Selenophosphate synthetase, the bacterial enzyme that activates selenium, posed a problem of mixed chemistry. The site targeted here spanned helices, a strand and loops, with hydrophobic side chains interspersed among polar and charged groups. A binder had to cover the former without depriving the latter of hydrogen-bonding partners.

Target sequence: MSENSIRLTQYSHGAGCGCKISPKVLETILHSEQAKFVDPNLLVGNETRDDAAVYDLGNGTSVISTTDFFMPIVDNPFDFGRIAATNAISDIFAMGGKPIMAIAILGWPINKLSPEIAREVTEGGRYACRQAGIALAGGHSIDAPEPIFGLAVTGIVPTERVKKNSTAQAGCKTVPDETAGDRRSYHG

Starting sequence of the 64-residue minibinder: GPSRQERLMRRMVQQLMELIEILQRELEKSESGDHPDDSEQVRATRRVARRLLRKYPKVLAMLS

Backbone model:
């Protein structure tokens, strides 16, 4: 069966907002009564942004870690892989960072959909990584009742840019007019 | 001349523009008269596609 004849969206149950866990349910899942581990080098994380975590390496560079995945939103497997991978990679760019590598997250209903279709999804992800100048360097997969694909992406960003972005977000309406010419606060 | 990072950012812009077109076509397909049983899946897919279509122009602005 060619990937052009497959309709991946038929395998997405779609219940709830594109399978996104509600904020209230997520709060319950993430609640912890363990002693809080506080790391002052974790500049962006749990309670400030939900797009990525940012850790100060102490040498002027911070590392960004982000992950995102979802069920098919288009029928074509290659395009689904491209979209899912690009979405995860874009979180690095949204932080003003540079992606450096990615690993795949794959769930696949082996008894319902052929591995050859999954390969087309991962090929779409690999293509997207190539366009961003990074390798799809590995991954993890499970037998799952519905197809899921996405990436964990590692990137880097100047630490000063992270601190500027936090200050700008916190109350300064710094017009991204720094974007209107030769300076962008979100440039990598 | 443009740095390697600038060339990669331009390539990423082109990819985002292509994916915007793909998502727009997907939204057009899902807005046709659908069966009621398909509408929940279609609605969820449309919500994700619309979310990405709101996100990608913001990412494009940051890359340019």
């Amino acid at each position: 069966m060619s990937e052009n004849s497959i309709r991946l969206t038929q395998y997405s149950h779609g219940a709830g907002c594109g399978c996104k866990i509600s904020p209230k349910v997520l709060e319950t899942i993430l609640h912890s009564e363990q002693a809080k581990f506080v790391d002052p080098n974790l500049l962006v994380g749990n309670e400030t942004r939900d797009d990525a975590a940012v850790y100060d390496l102490g040498n002027g560079t911070s590392v960004i870690s982000t992950t995102d995945f979802f069920m098919p939103i288009v029928d074509n497997p290659f395009d689904f892989g491209r979209i899912a991978a690009t979405n995860a990679i874009s979180d690095i760019f949204a932080m003003g960072g540079k992606p450096i590598m990615a690993i795949a997250i794959l769930g696949w209903p082996i008894n319902k959909l052929s591995p050859e279709i999954a390969r087309e999804v991962t090929e779409g992800g690999r293509y997207a990584c190539r366009q961003a100048g990074i390798a799809l360097a590995g991954g993890h997969s499970i037998d799952a009742p519905e197809p899921i694909f996405g990436l964990a992406v590692t990137g880097i960003v100047p630490t000063e840019r992270v601190k500027k972005n936090s200050t700008a977000q916190a109350g300064c309406k710094t017009v991204p007019d720094e974007t209107a010419g030769d300076r962008r606060s979100y440039h990598g | 001349g443009p740095s390697r990072q600038e060339r990669l950012m331009r390539r990423m812009v082109q990819q985002l523009m292509e994916l915007i077109e793909i998502l727009q076509r997907e939204l057009e397909k899902s807005e046709s008269g659908d069966h009621p049983d398909d509408s929940e899946q279609v609605r969820a897919t449309r919500r994700v596609a619309r979310r990405l279509l709101r996100k990608y122009p913001k990412v494009l602005a940051m890359l340019s």

All structures and binding outcomes described here were computed, not measured. The binder met the target with two helices. Each mutant was built from and compared with the reference, the best design up to that point.

## Mutant 1

Ile22Lys/Lys29Glu/Thr45Ser altered residues that had, respectively, packed against the target's Asp79, formed a salt bridge with its Asp75 and rested on its Ile73. This mutant was predicted to bind worse. Ser45 still reached Ile73, but Lys22 and Glu29 found no stable partners, and the binder shifted. Replacing an attraction to Asp75 with a like charge probably contributed.

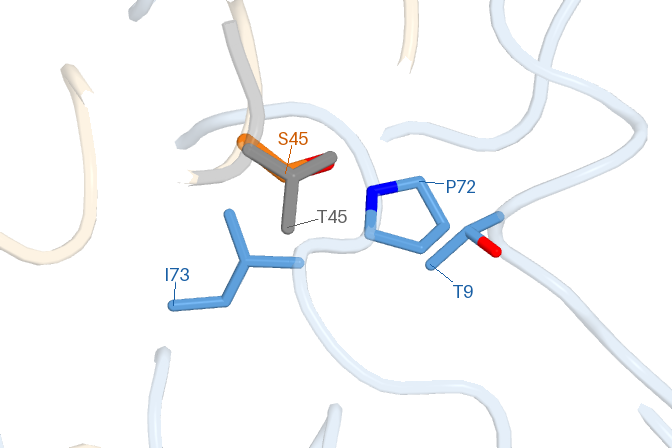
Thr45Ser near Thr9, Pro72 and Ile73, with the old side chain in gray, the new in orange and target residues in blue. These views use one predicted model apiece and draw its polar contacts as dashes; the discussion ignores those that don't recur across predictions.

## Mutant 2

Val48Arg replaced a second-helix valine lying against the target's Phe70 and Ile73. The mutant performed better in the prediction and became the reference. Arg48 kept both contacts, while elsewhere binder Met9 reached target Phe93, Leu23 reached Ile73, and Tyr56 hydrogen-bonded to the Ile83 backbone. Arginine's aliphatic stem can cover nonpolar surface while its charge stays solvated, which may have let both helices settle more closely.

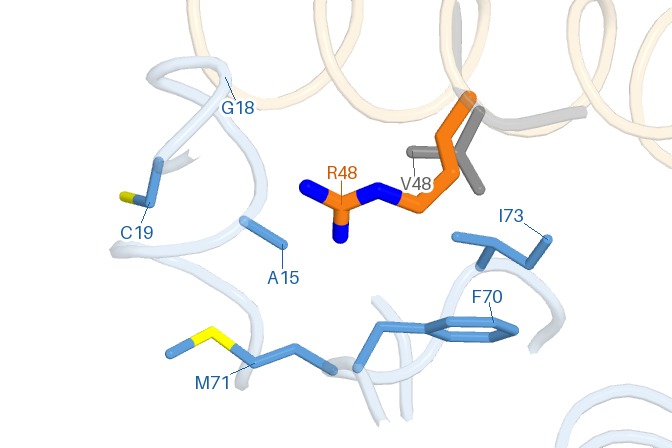
Val48Arg beside target Gly18, Phe70, Met71 and Ile73.

## Mutant 3

In Gln15Leu/Thr45Met/Arg48Lys, the original glutamine had hydrogen-bonded to target Thr86 and touched Ala128 and Gln131, the threonine had touched Ile73, and the arginine Phe70 and Ile73. The modelled complex seemed just as tightly bound, so the reference stayed. Leu15 extended to target Arg82 and Tyr127, Met45 to Thr9 and Cys17, and Lys48 to Gly18. Wider packing may have offset the lost hydrogen bond.

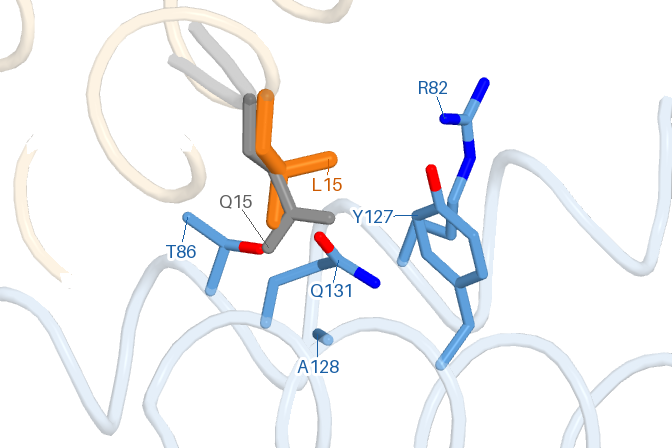
Gln15Leu among target Arg82, Thr86, Tyr127, Ala128 and Gln131.

## Mutant 4

Arg11Tyr/Glu18Arg/Glu40Gln removed a hydrogen bond to the target's Gln131 backbone, a salt bridge to its Arg82 and a glancing contact with its Cys17. These mutations greatly loosened the predicted grip, and no reliable complex emerged. Arg18 would have faced the like-charged Arg82, although its share of the loss could not be separated.

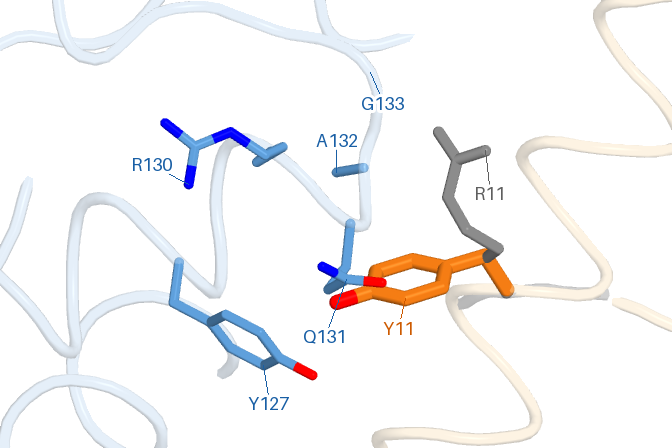
Arg11Tyr, laid onto the earlier design's pose, near target Arg130, Gln131 and Ala132.

## Mutant 5

Met12Tyr replaced a first-helix methionine packed against target Phe93 and Ala132. Computed binding was on par with the reference, which was retained. The tyrosine added packing on target Thr86, Ile89 and Gln131, and hydrogen bonds to Ser90 and the Thr86 backbone. Binder Leu16 lost contact with Thr86, but the contacts did not otherwise explain the absence of a gain.

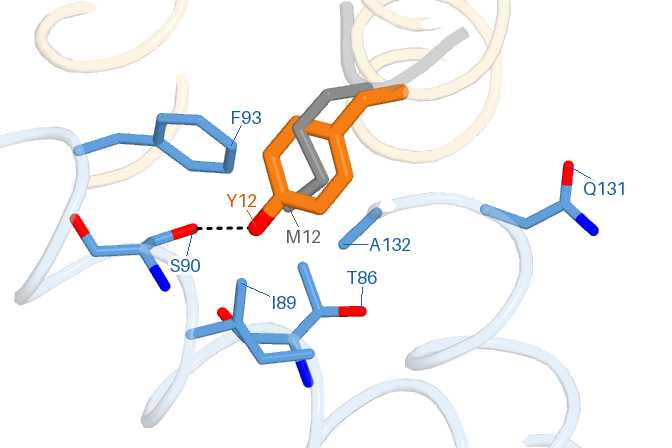
Met12Tyr among target Thr86, Ile89, Ser90, Phe93 and Ala132.

## Mutant 6

Leu52Phe enlarged a residue that had only brushed the target's Phe70, Ile73, Ile83 and Asn87. The mutation weakened predicted binding. The ring packed against all four, but binder Gln15 and Tyr56 lost their hydrogen bonds to target Thr86 and Ile83. With these neighbours in place, the extra bulk apparently came at the expense of polar contacts.

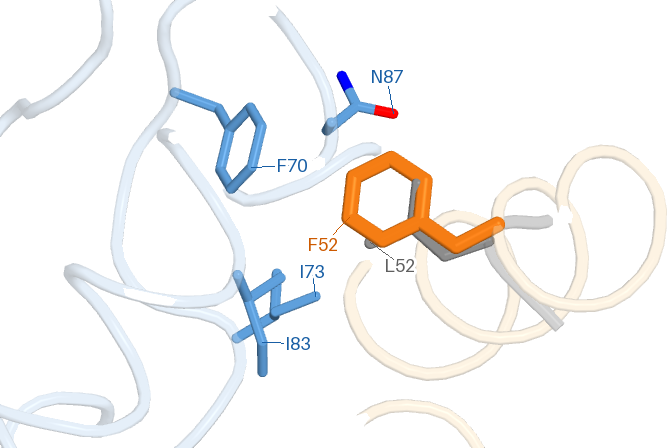
Leu52Phe beside target Phe70, Ile73, Ile83 and Asn87.

## Mutant 7

Ile22Ser/Ala49Gly/Leu52Ile changed the residue resting on target Asp79 and two that lightly touched the surface around Ile73. The mutant was predicted to bind far worse, with no dependable placement on the target. Serine reduced nonpolar surface, and glycine and isoleucine favor helices less than the residues they replaced, so the binder's fold may have suffered.

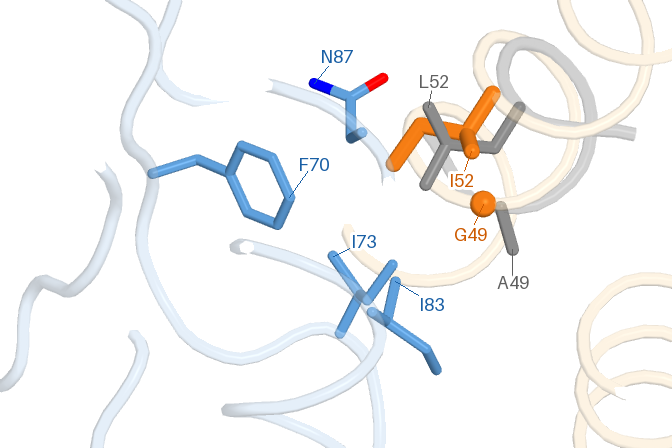
Leu52Ile and Ala49Gly near target Phe70, Ile73, Ile83 and Asn87.

## Mutant 8

Arg11Tyr, now alone, replaced the hydrogen-bond donor to the target's Gln131 backbone. In the model it performed far worse than the reference. Tyr11 merely grazed Gln131, and binder Met12 slid from target Ala132 toward Ile89. A rigid ring presumably could not match arginine's flexible reach to the backbone. This mutation could by itself have accounted for much of the loss in mutant 4.

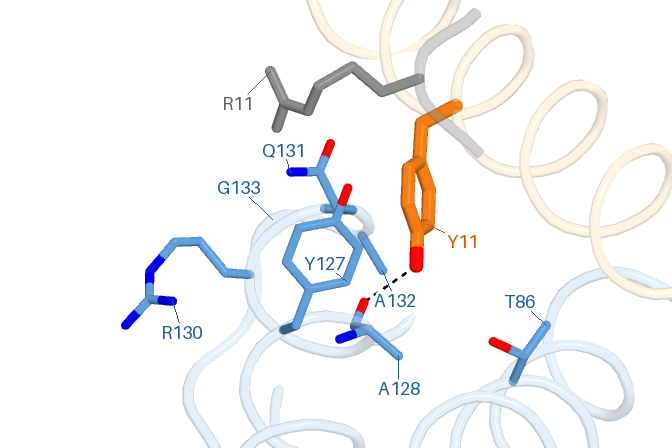
Arg11Tyr beside target Tyr127, Arg130, Gln131 and Ala132.

## Mutant 9

Leu23Phe/Glu40Arg/Arg47Glu combined two charge reversals with the enlargement of a leucine packed on target Ile73 and Ile83. Glu40 had skimmed target Cys17, and Arg47 had no lasting contact. The predicted complex seemed much more loosely bound and had no trustworthy geometry. Crowding at position 23 was a plausible cause, though the charge changes could not be excluded.

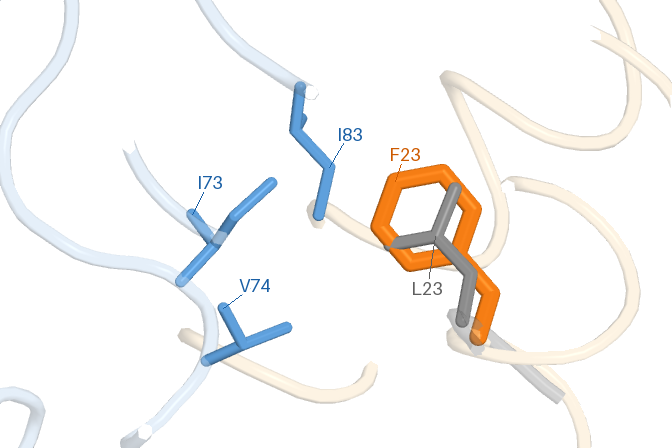
Leu23Phe near target Ile73, Val74 and Ile83.

## Mutant 10

Leu8Ile/Thr45Ser/Ala49Glu affected a leucine loosely adjoining target Gln131 to Gly133 and two residues facing Ile73. The computed grip was essentially unchanged, and the mutations were not kept. Ile8 packed on target Ala132 and Gly133, Ser45 hydrogen-bonded to the Ile73 backbone, and Glu49 made only faint contact. Binder Leu23 left Ile73, perhaps cancelling these gains.

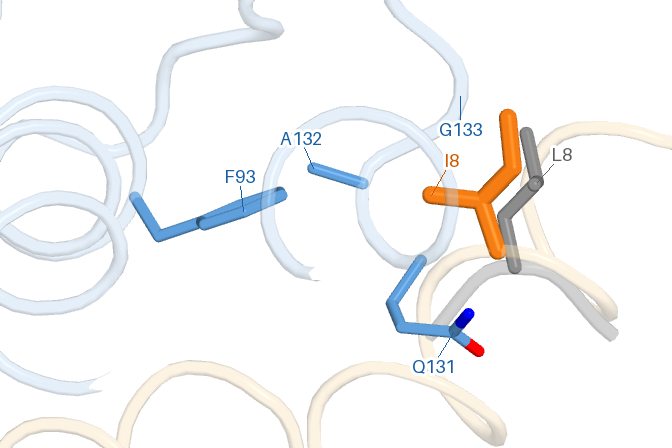
Leu8Ile near target Phe93, Gln131, Ala132 and Gly133.

## Mutant 11

Glu26Trp replaced a glutamate that touched target Val74 and lay near the like-charged Asp75. Predicted binding was far weaker than that of the reference. The indole packed on target Thr9 and Val74, but the hydrogen bonds from binder Gln15 and Tyr56 disappeared. Its bulk probably disturbed the seating of the helices, outweighing any relief of repulsion.

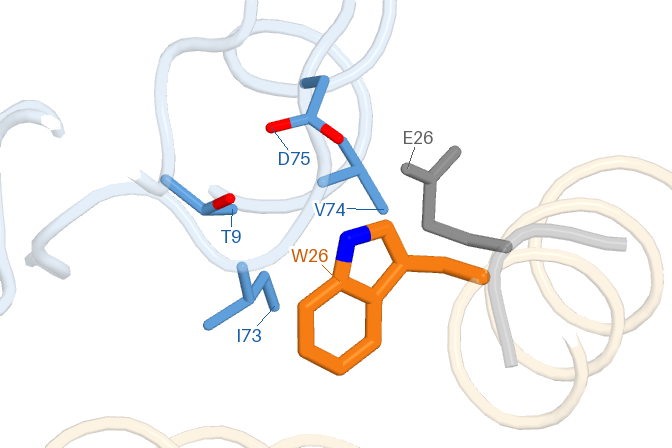
Glu26Trp beside target Thr9, Ile73, Val74 and Asp75.

## Mutant 12

In Glu26Ala/Ala44Leu/Lys55Arg, the glutamate had touched target Val74 and the alanine had grazed Cys17 and Gly18. The lysine had hydrogen-bonded to target Asn87 and Ser90 and paired with Asp91. Together the mutations weakened modelled binding. Arg55 kept these interactions except the bond to the Asn87 backbone, while Ala26 and Leu44 made only marginal contact. Several small losses may have accumulated.

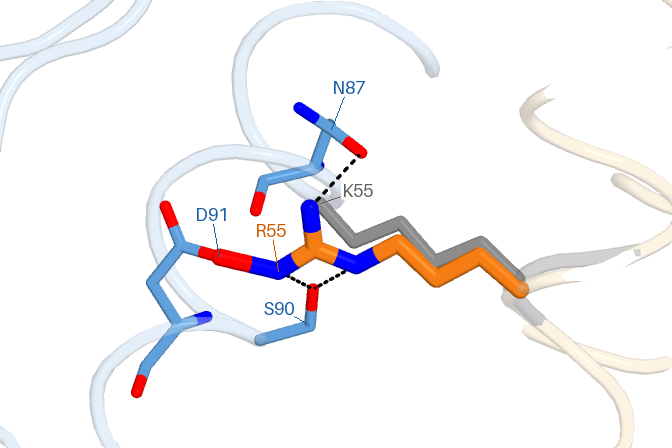
Lys55Arg beside target Asn87, Ser90 and Asp91.

## Mutant 13

Gln15Glu/Ala44Arg/Lys55Met changed the hydrogen-bond partner of target Thr86, the alanine near its Cys17, and the lysine engaging its Asn87, Ser90 and Asp91. The mutant was expected to bind worse. Glu15 formed a salt bridge with target Arg82 and Arg44 reached Cys19, but Met55 made no polar contacts. Losing the lysine's network likely outweighed the new ion pair.

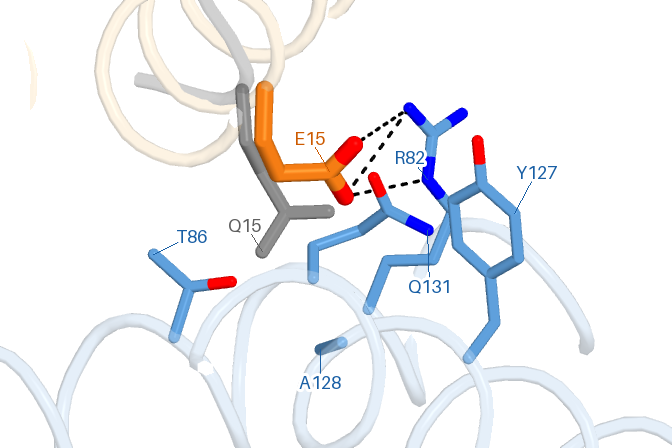
Gln15Glu among target Arg82, Thr86, Tyr127 and Gln131.

## Mutant 14

Met12Tyr/Gln15Leu/Thr45Met revisited the residues facing target Phe93, Thr86 and Ile73, respectively. The mutant outperformed the reference in the prediction and replaced it. Tyr12 again hydrogen-bonded to target Thr86 and Ser90, Leu15 packed on Arg82, Tyr127, Ala128 and Gln131, and Met45 spanned Thr9 and Ile73. All three had appeared in neutral mutants. Tyr12 may have supplied the polar partner that Thr86 lost with Gln15, or retaining Arg48 may have mattered.

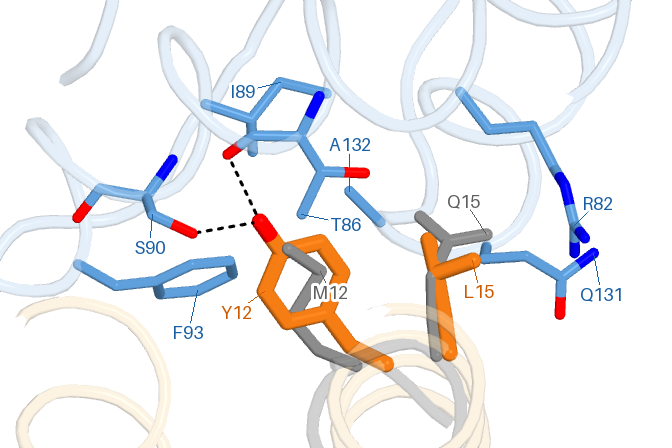
Met12Tyr and Gln15Leu against target Arg82, Thr86, Ser90, Phe93 and Gln131.

## Mutant 15

Tyr12Asn/Met45Tyr/Arg51Trp replaced the tyrosine bonded to target Thr86 and Ser90, the methionine on its Thr9 and Ile73, and an arginine without a steady partner. The modelled complex seemed far more loosely bound. Asn12 bonded to the target's Gln131 backbone but no longer reached Thr86, Ile89 or Ser90, Tyr45 lost Thr9, and Trp51 only brushed Asn87. The vacated space at position 12 was the likeliest cause.

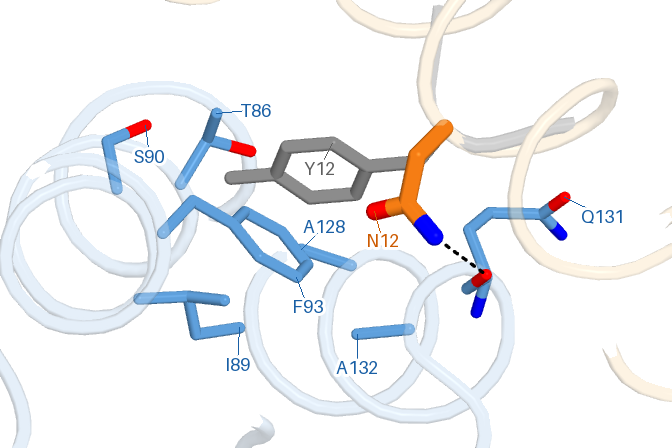
Tyr12Asn among target Thr86, Ile89, Ser90, Phe93 and Gln131.

## Mutant 16

Ile22Met/Glu26Ala/Arg54Gln altered residues packed on target Asp79 and Val74, and one with no persistent contact. The mutations loosened the predicted grip. Met22 preserved the Asp79 contact, Gln54 remained unengaged, and Ala26 lost Val74. As in mutant 12, alanine may have been too short at position 26.

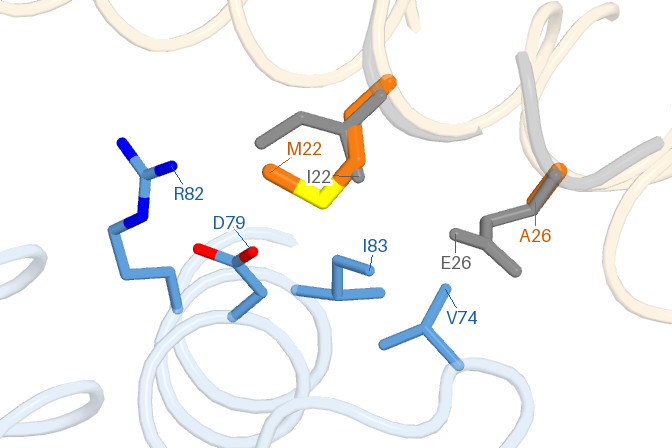
Ile22Met and Glu26Ala near target Val74, Asp79, Arg82 and Ile83.

## Mutant 17

In Gln41Arg/Leu52Phe/Tyr56Gln, the glutamine had hydrogen-bonded to the target's Ser12 backbone, the leucine had touched Asn87, and the tyrosine had bonded to the Ile83 and Asn87 backbones. Computed binding was stronger, making this the reference. Phe52 packed on target Ile83, Thr86 and Asn87, Gln56 hydrogen-bonded to Ser90, and Arg41 only skimmed the region around Ser12. Since Leu52Phe had been unfavorable in mutant 6, shrinking residue 56, one helical turn away, may have made room for the ring. The mutations inherited from mutant 14 could also have helped.

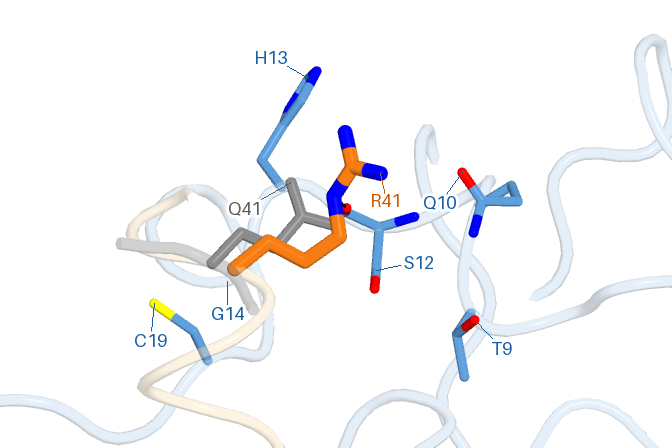
Gln41Arg near target Thr9, Gln10, Ser12, His13 and Gly14.

## Mutant 18

Leu16Asn/Lys29Met/Ala49Phe changed a leucine grazing target Thr86 and Ser90, a lysine that no longer had a partner, and an alanine near Ile73. The mutations sharply weakened predicted binding. Phe49 packed on Ile73, Asn16 and Met29 gained nothing, and binder Gln56 lost its bond to Ser90. These changes scarcely explained so large a loss, and the polar Asn16 may have disrupted the binder's own packing.

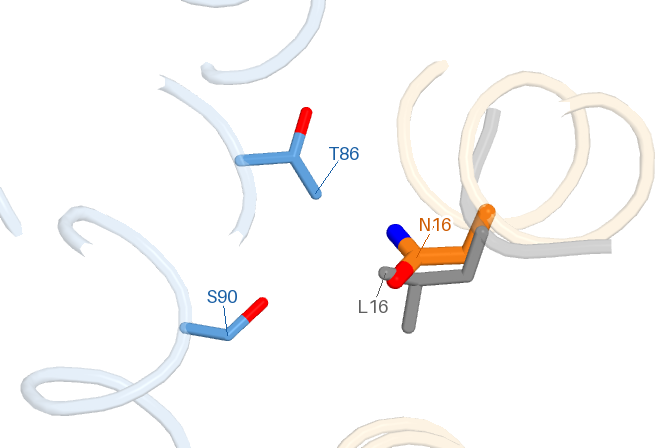
Leu16Asn beside target Thr86 and Ser90.

## Requirements of the site

The best design was mutant 17, which carried Met12Tyr/Gln15Leu/Gln41Arg/Thr45Met/Val48Arg/Leu52Phe/Tyr56Gln. It was predicted to bind far better than the starting design, through a confidently modelled interface.

Final sequence: GPSRQERLMRRYVQLLMELIEILQRELEKSESGDHPDDSERVRAMRRRARRFLRKQPKVLAMLS

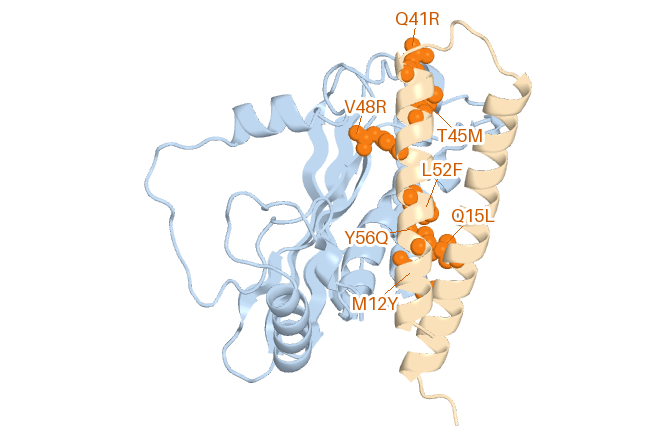
The final complex, with the target in pale blue, the binder in pale orange and side chains that differ from the start as orange spheres.

On the binder's first helix, the predictions favored arginine at 11 to reach the target backbone near Arg130 and Gln131, and tyrosine at 12, combined with leucine at 15, to fill the space between Thr86, Phe93 and Tyr127. Glu18 paired with target Arg82, while Leu19 and Leu23 covered Ile83. On the second helix, they favored long, flexible side chains at 45 and 48 over the target's Thr9, Phe70 and Ile73, phenylalanine at 52 accompanied by glutamine at 56, and lysine at 55 for Asn87 and Asp91.

The predictions disfavored tyrosine at 11, tryptophan at 26 and phenylalanine at 52 in its original surroundings. Less certainly, because these changes came in groups, they argued against shrinking residues 12 or 26, placing polar residues at 16 or 22, enlarging 23, reversing the charge at 18 or removing it at 55. Added packing was generally favored only where the target's polar groups still found partners.